User: The target is a beta-lactamase superfamily domain-containing protein from Actinomycetes, possibly just one domain of it.

Target sequence: MTPVEISLVGGPTAVLRYAGLTWLTDPTFDQPGVYGNLEKTAGPAFGPEHIGHVHVVLLSHDQHEDNLDRSGRAALAEAGHVLSTPSAADRIPGVTGLKP

Starting minibinder, 93 residues: SFESRSPEERLRELKKHMEGRSDDLVSLRDIIKALNNIIIRRVINGAVAEAALAAQRVAVEKLLDELKKIFERLFGRPVSPVFSGNKITLFPQ

A model of the two together, with the target as the first chain:
Amino acid sequence: MTPVEISLVGGPTAVLRYAGLTWLTDPTFDQPGVYGNLEKTAGPAFGPEHIGHVHVVLLSHDQHEDNLDRSGRAALAEAGHVLSTPSAADRIPGVTGLKP
Amino acid sequence: SFESRSPEERLRELKKHMEGRSDDLVSLRDIIKALNNIIIRRVINGAVAEAALAAQRVAVEKLLDELKKIFERLFGRPVSPVFSGNKITLFPQ
């Protein structure tokens, strides 16, 4: 079996090389600032330009800035598929809701 | 085998597998929660705080343990995590 590689970008955001696919979790790439009740004091380890094509975004939920910021929403639009909760799929066109 | 399939075909097979196993969705949420804890500490350590280095080590060890458990459930076999730099590699046994 091929190993899984996980590159830590920042916060809940990571790039996974898994099953021959590139996965991106809870995309955030914005500069330092306050996101909900959390403070981001440094930028991401690398920007989306270093990732290449993202086949799948794994989005835990769509309603907080600390797991989906402005640049992260742009990354959703560029990804091949976005998998999230049924409720996120109701709010964001093109999102596939995974059964609980 | 997934090596002979297109990325889209592999994604469809993985999506069917994950939709048939509700524990996999819960486990994916746990990955993201653990990553969120790690990034907060990493951002602090980007400011070069020595006290935060000890907290970072504990958070990394916890993340590796959580990822090990999650991927063992997803693959149904033992997994050995290795952390180096900003990268975690999970080796199925």

What is the site like?

Advisor: It consists of largely hydrophobic strands and their neighboring loops. The binder's helices rest on target A14, W23 and V56, among others, while a binder strand pairs with the backbone of target V4 and I6. All structures and outcomes here are model predictions, untested by experiment.

User: Call the best design so far the incumbent, and take residues as the binder's unless marked as the target's. What does L14E+M18R+F91E do?

Advisor: L14 touches target W23, F91 touches target P3, and M18 has no stable partner. The variant is strongly disfavored by the calculation, and no reliable pose emerges. Charges probably suit this greasy surface poorly, though no single swap can be blamed.

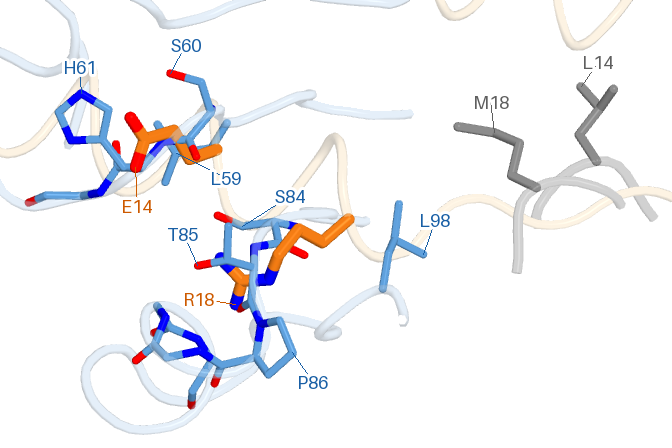
L14E+M18R, overlaid on the earlier pose near target S60, S84 and L98, with old side chains gray, new ones orange and target residues blue. Dashes in these pictures mark polar contacts in a single prediction; only those that persist from model to model count as bonds in the text.

User: What about L35I+R42A+F75I?

Advisor: L35 meets target A14, F75 covers target M1, V4 and Y18, and R42 has no lasting contact. The variant ties with the incumbent in silico. I35 moves to target P12, I75 keeps only target M1, and A42 stays free, suggesting some latitude in hydrophobic shape.

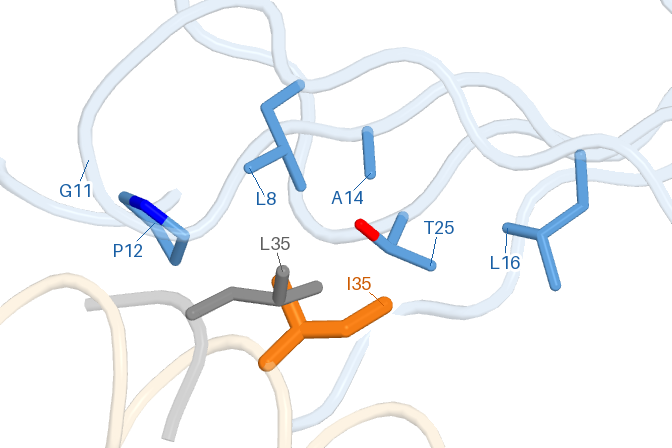
L35I beside target P12, A14 and L16.

User: And S22Q+R29E?

Advisor: Neither original residue steadily touches the target. Predicted binding is essentially unchanged. The replacements find no partners either, and the pose shifts, shedding contacts with target G11, G20 and L21 at no apparent cost.

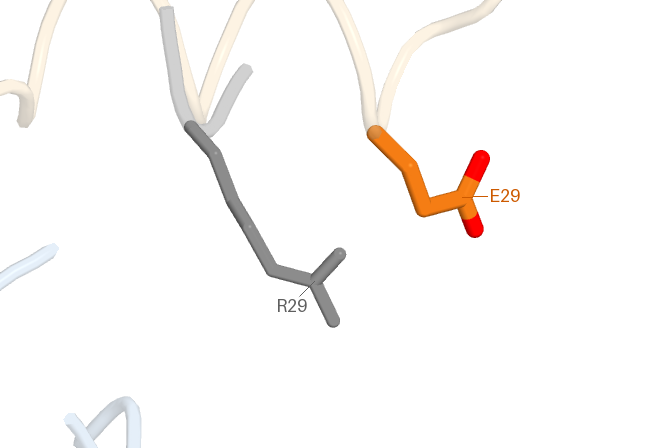
R29E, with the old binder overlaid on the new pose and no target residue near enough to draw.

User: How does E19D+I32W fare?

Advisor: E19 is unengaged, and I32 rests on target S60. The calculation has no real preference. D19 grazes target K99, and W32 spreads over target L58, L59, S60, S84 and L98, while I39 loses target G11. Broader contact evidently need not mean a better design.

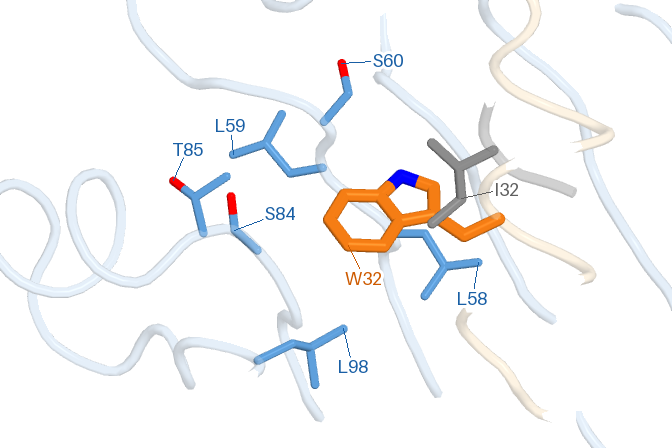
I32W among target L58, S60, S84 and L98, with the old binder overlaid on the new pose.

User: What happens with L28M+R29K?

Advisor: L28 only brushes target L58, and R29 has no regular partner. The variant performs about equally in silico, so the start remains the incumbent. M28 reaches target Y18, W23 and L58, and K29 hydrogen-bonds to the backbone of target K99. These contacts leave the tie unexplained.

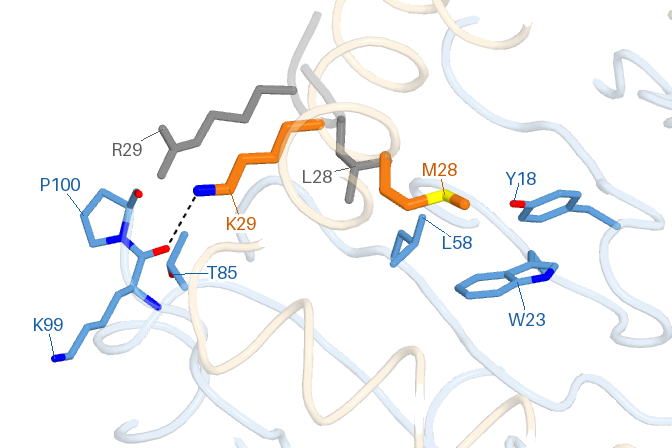
L28M+R29K with target Y18, W23, L58 and K99.

User: And L11Y+E19Q+P92I?

Advisor: L11 lies against target L21, V56 and H81, P92 meets target M1, and E19 is free. This variant far outperforms the start in silico and becomes the incumbent.

Y11 contacts target W23, V56, H81 and L83, I92 adds target Y18, and Q19 skims target L98. The pose shifts, giving up some earlier contacts, but E8 hydrogen-bonds to target H81, M18 reaches target W23 and S22 meets target L98. Tyrosine's broad ring plausibly suits this aromatic and aliphatic patch, although the three swaps share the credit.

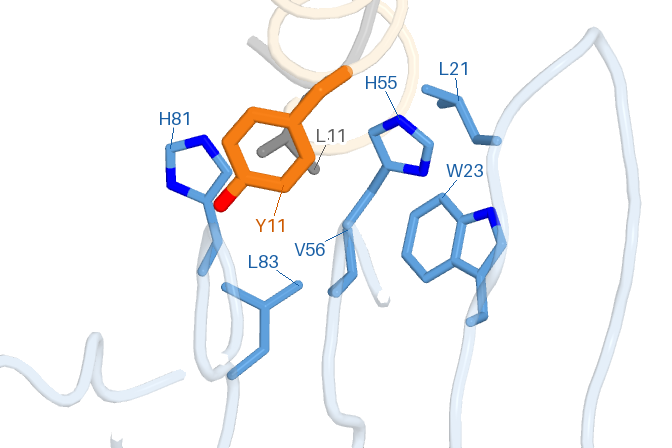
L11Y amid target W23, V56, H81 and L83.

User: What does L25A+N86R do from there?

Advisor: L25 now sits on target L58, S60 and S84, and N86 shares a backbone hydrogen bond with target L8. The pair is predicted to diminish binding sharply. A25 loses contact, and the pose moves, separating S22 from target L98 and K99. R86 keeps its backbone bond and adds contacts, including target V9 and A45, so losing leucine's bulk seems the likelier cause.

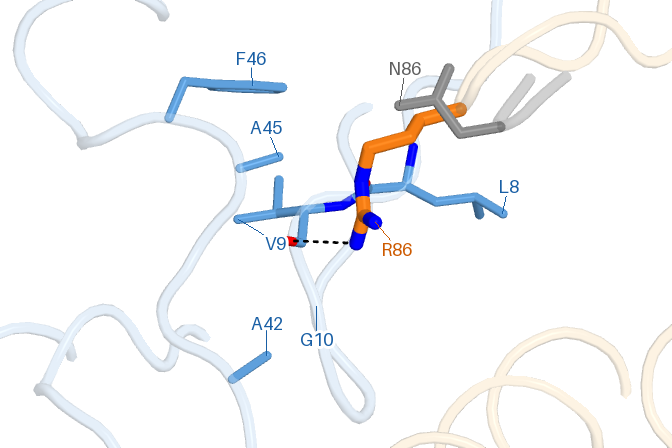
N86R near target L8, V9 and A45.

User: How about Y11R+M18L+V43A?

Advisor: Y11 covers target W23, V56, H81 and L83, M18 spans target W23, L58, L83 and L98, and V43 is unengaged. The variant underperforms by a wide margin in silico. In a different pose, R11 retains only target H81, L18 has no stable contact, and A43 grazes target T41. A charge replacing the ring on a hydrophobic patch is a plausible cause, though not an isolated one.

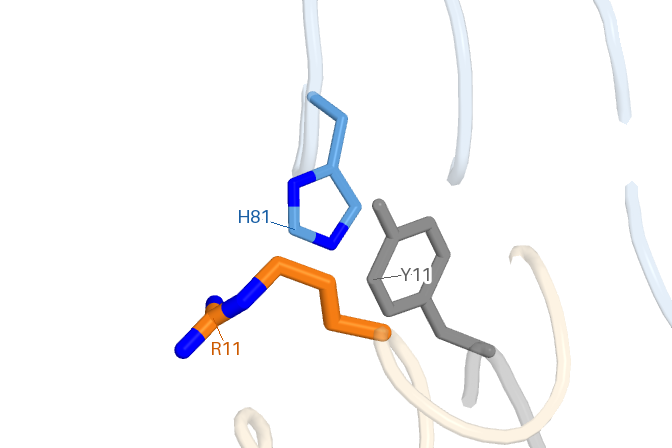
Y11R beside target H81, with the old binder overlaid on the new pose.

User: And I44E+V48A?

Advisor: Neither I44 nor V48 has a lasting target contact. The variant is favored by the calculation and becomes the incumbent. E44 and A48 also stay off the target, but E3 gains a hydrogen bond to target T2, Q19 gains one to the backbone of target K99, and R10 settles against target A19. R29 loses target S60, and F71 loses target I6. Less hydrophobic surface outside the interface may help, but the contacts offer no direct explanation.

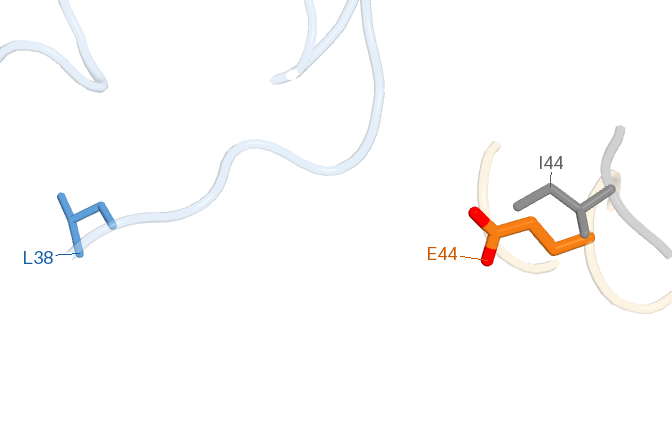
I44E with target L38.

User: What comes of I39D+N45Y?

Advisor: I39 leans on target L8, while N45 has no partner. Predicted binding hardly moves. Neither replacement engages the target, and I40 loses target A42, while R29 gains a hydrogen bond to target N67. This end of the second helix may contribute little.

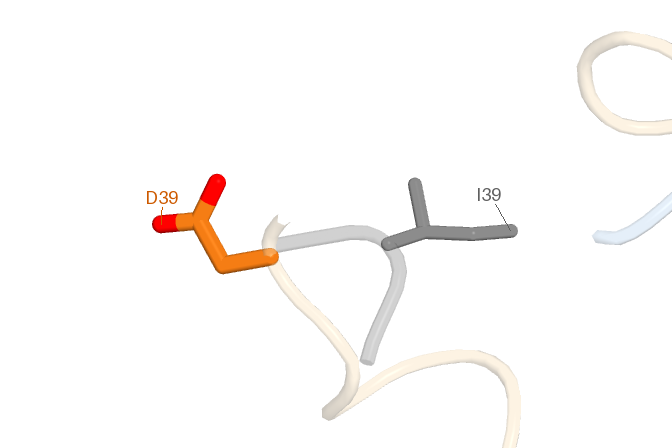
I39D, with the old binder overlaid on the new pose and no target residue within drawing range.

User: And G20K+L25G?

Advisor: G20 makes a backbone hydrogen bond with target K99, and L25 touches target L58 and S60. The calculation heavily disfavors the variant. Both positions disengage, the pose shifts, and M18 and Q19 lose contacts too. Glycine may permit a loop shape at 20 that lysine resists, whereas at 25 it removes packing and could weaken the helix.

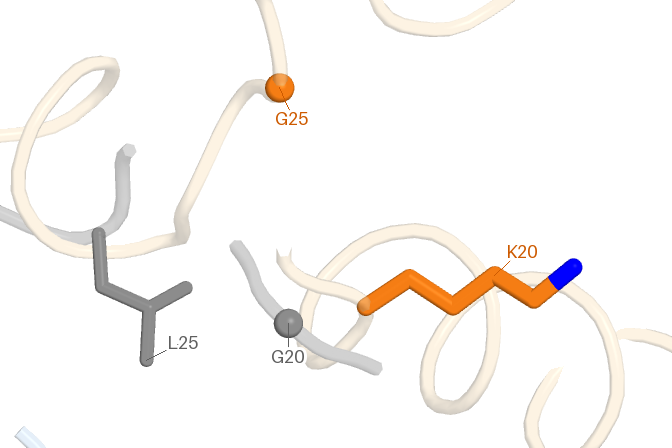
G20K+L25G, with the old binder overlaid on the new pose and no target residue close enough to show.

User: What about F2V+K15H+R77I?

Advisor: F2, K15 and R77 touch target Y18, L83 and M1, respectively. The result is level with the incumbent in silico. V2 just brushes target A19, H15 keeps target L83, and I77 meets target Y18, perhaps making up for the missing phenylalanine.

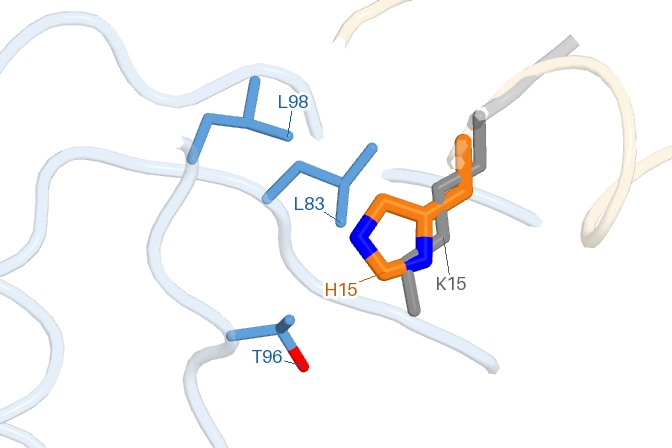
K15H near target L83, T96 and L98.

User: How does V26Y+L90I compare?

Advisor: V26 grazes target S60, while L90 contacts target V4 and I6 and pairs with the former's backbone. The swaps are neither favored nor disfavored by the calculation. Y26 lies against target S60 and H61, hydrogen-bonding to the serine's backbone without evident benefit. I90 preserves leucine's contacts, as might be expected of a similar hydrophobe that suits strands.

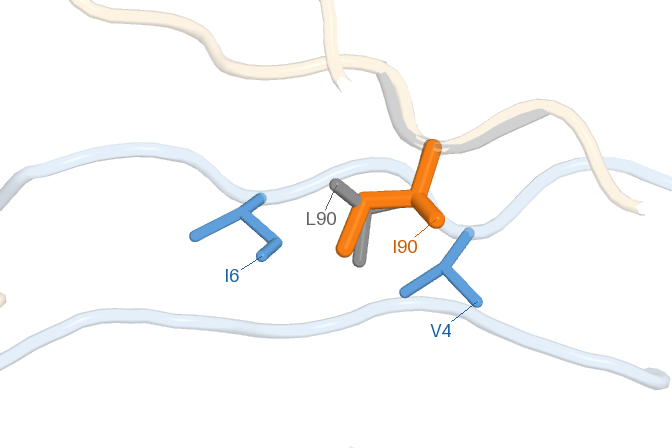
L90I against target V4 and I6.

User: And M18L+R29F+V43R?

Advisor: M18 spans target W23, L58, L83 and L98. R29 touches target P12 and D26 and hydrogen-bonds to target H61, and V43 is free. Binding is predicted to stay about the same. L18 keeps target W23 and L98, F29 covers target T25, D26, L58 and S60, and R43 finds no partner. The ring's packing may offset lost hydrogen bonds, including those from R21 and S22 to target K99.

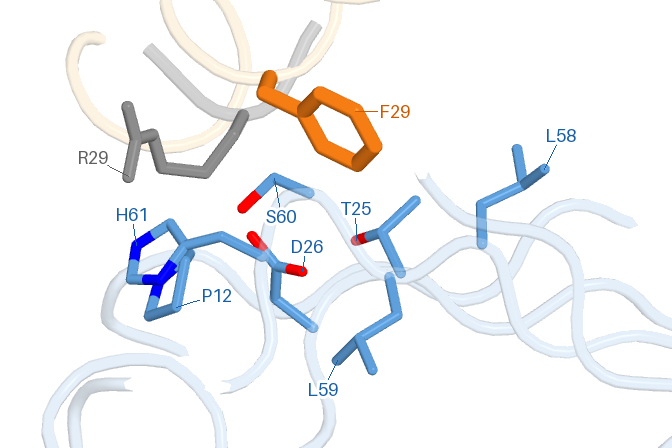
R29F among target T25, D26, L58 and S60.

User: What does R10I+M18L do?

Advisor: R10 rests on target A19 and hydrogen-bonds to its backbone, while M18 occupies the patch just described. The variant roughly matches the incumbent in silico. I10 meets target Y18 and L21, and L18 again holds target W23 and L98. Leucine appears adequate at 18 in this setting.

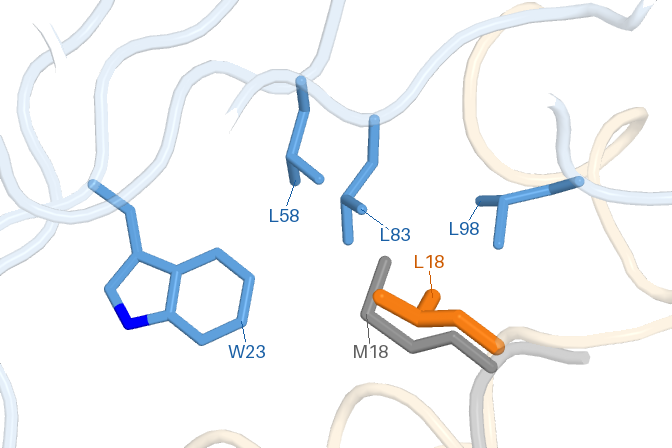
M18L with target W23, L58, L83 and L98.

User: How about K15M+N86R?

Advisor: K15 touches target L83, and N86 pairs with the backbone of target L8. The calculation finds little difference. M15 adds target L98, while R86 keeps the pairing and reaches target A45. A backbone bond can survive a side-chain swap, and this tolerance points toward L25A as the problem in L25A+N86R.

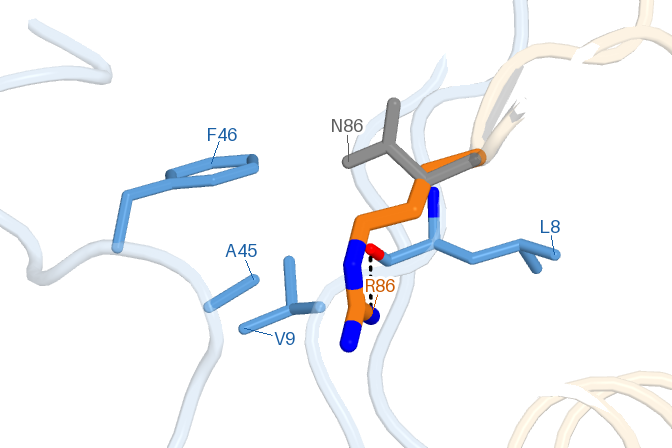
N86R alongside target L8, V9, A45 and F46.

User: And M18L+L25A?

Advisor: M18 contacts target W23, L58, L83 and L98, and L25 contacts target L58 and S60. This variant underperforms in silico. L18 retains only target W23, A25 disengages, and R21 and S22 lose their backbone bonds to target K99. Since M18L is tolerated in two other variants, the likelier explanation is that alanine is too short to brace this region.

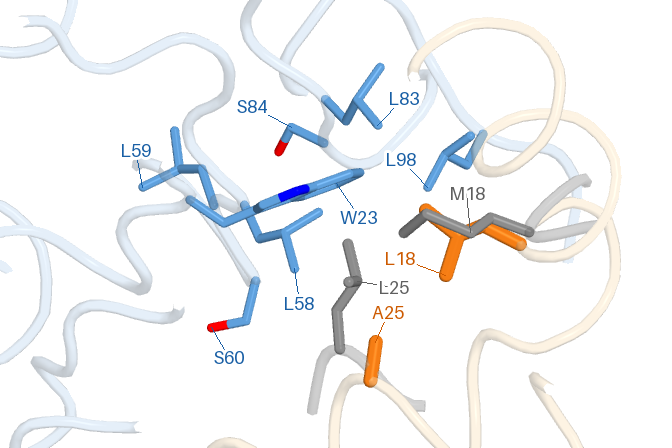
M18L+L25A near target W23, L58, S60 and L98.

User: Which design is best overall?

Advisor: The one carrying L11Y+E19Q+I44E+V48A+P92I. It far outperforms the start in silico, and its interface is predicted with confidence.

Its sequence is: SFESRSPEERYRELKKHMQGRSDDLVSLRDIIKALNNIIIRRVENGAAAEAALAAQRVAVEKLLDELKKIFERLFGRPVSPVFSGNKITLFIQ

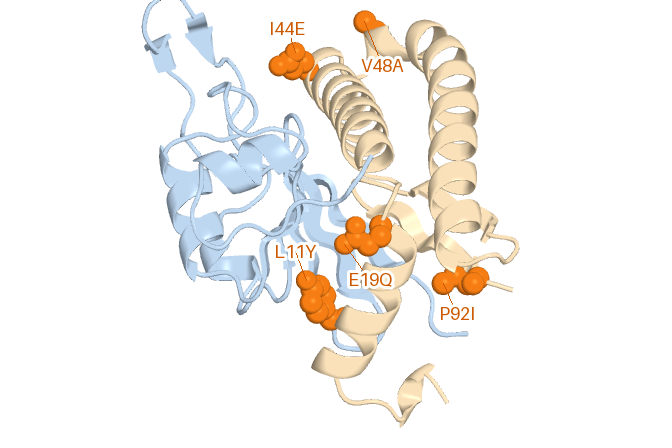
The whole final complex, with the target pale blue, the binder pale orange and side chains that differ from the start as orange spheres.

User: What does this target want from a binder?

Advisor: The predictions favor hydrophobic coverage of target W23, V56, L58, L83 and L98. That means tyrosine at 11, leucine at 14 and 25, and methionine at 18, where leucine can also serve. These preferences are inferred from combined swaps.

They also favor backbone hydrogen bonding in two stretches: residues 19 to 22, including glycine at 20, hold target K99, while N86, I88 and L90 pair with target L8, I6 and V4. Leucine or isoleucine fits at 90, and isoleucine at 92 covers target M1 and Y18. In the second helix, I32, K33 and N36 engage the region around target G11 and P12.

Position 29 accepts varied chemistry, and 44 and 48 need no large hydrophobes. The predictions argue against shrinking L25, against combinations that put charges at 11, 14 or 18, and against adding bulk merely to make more contacts.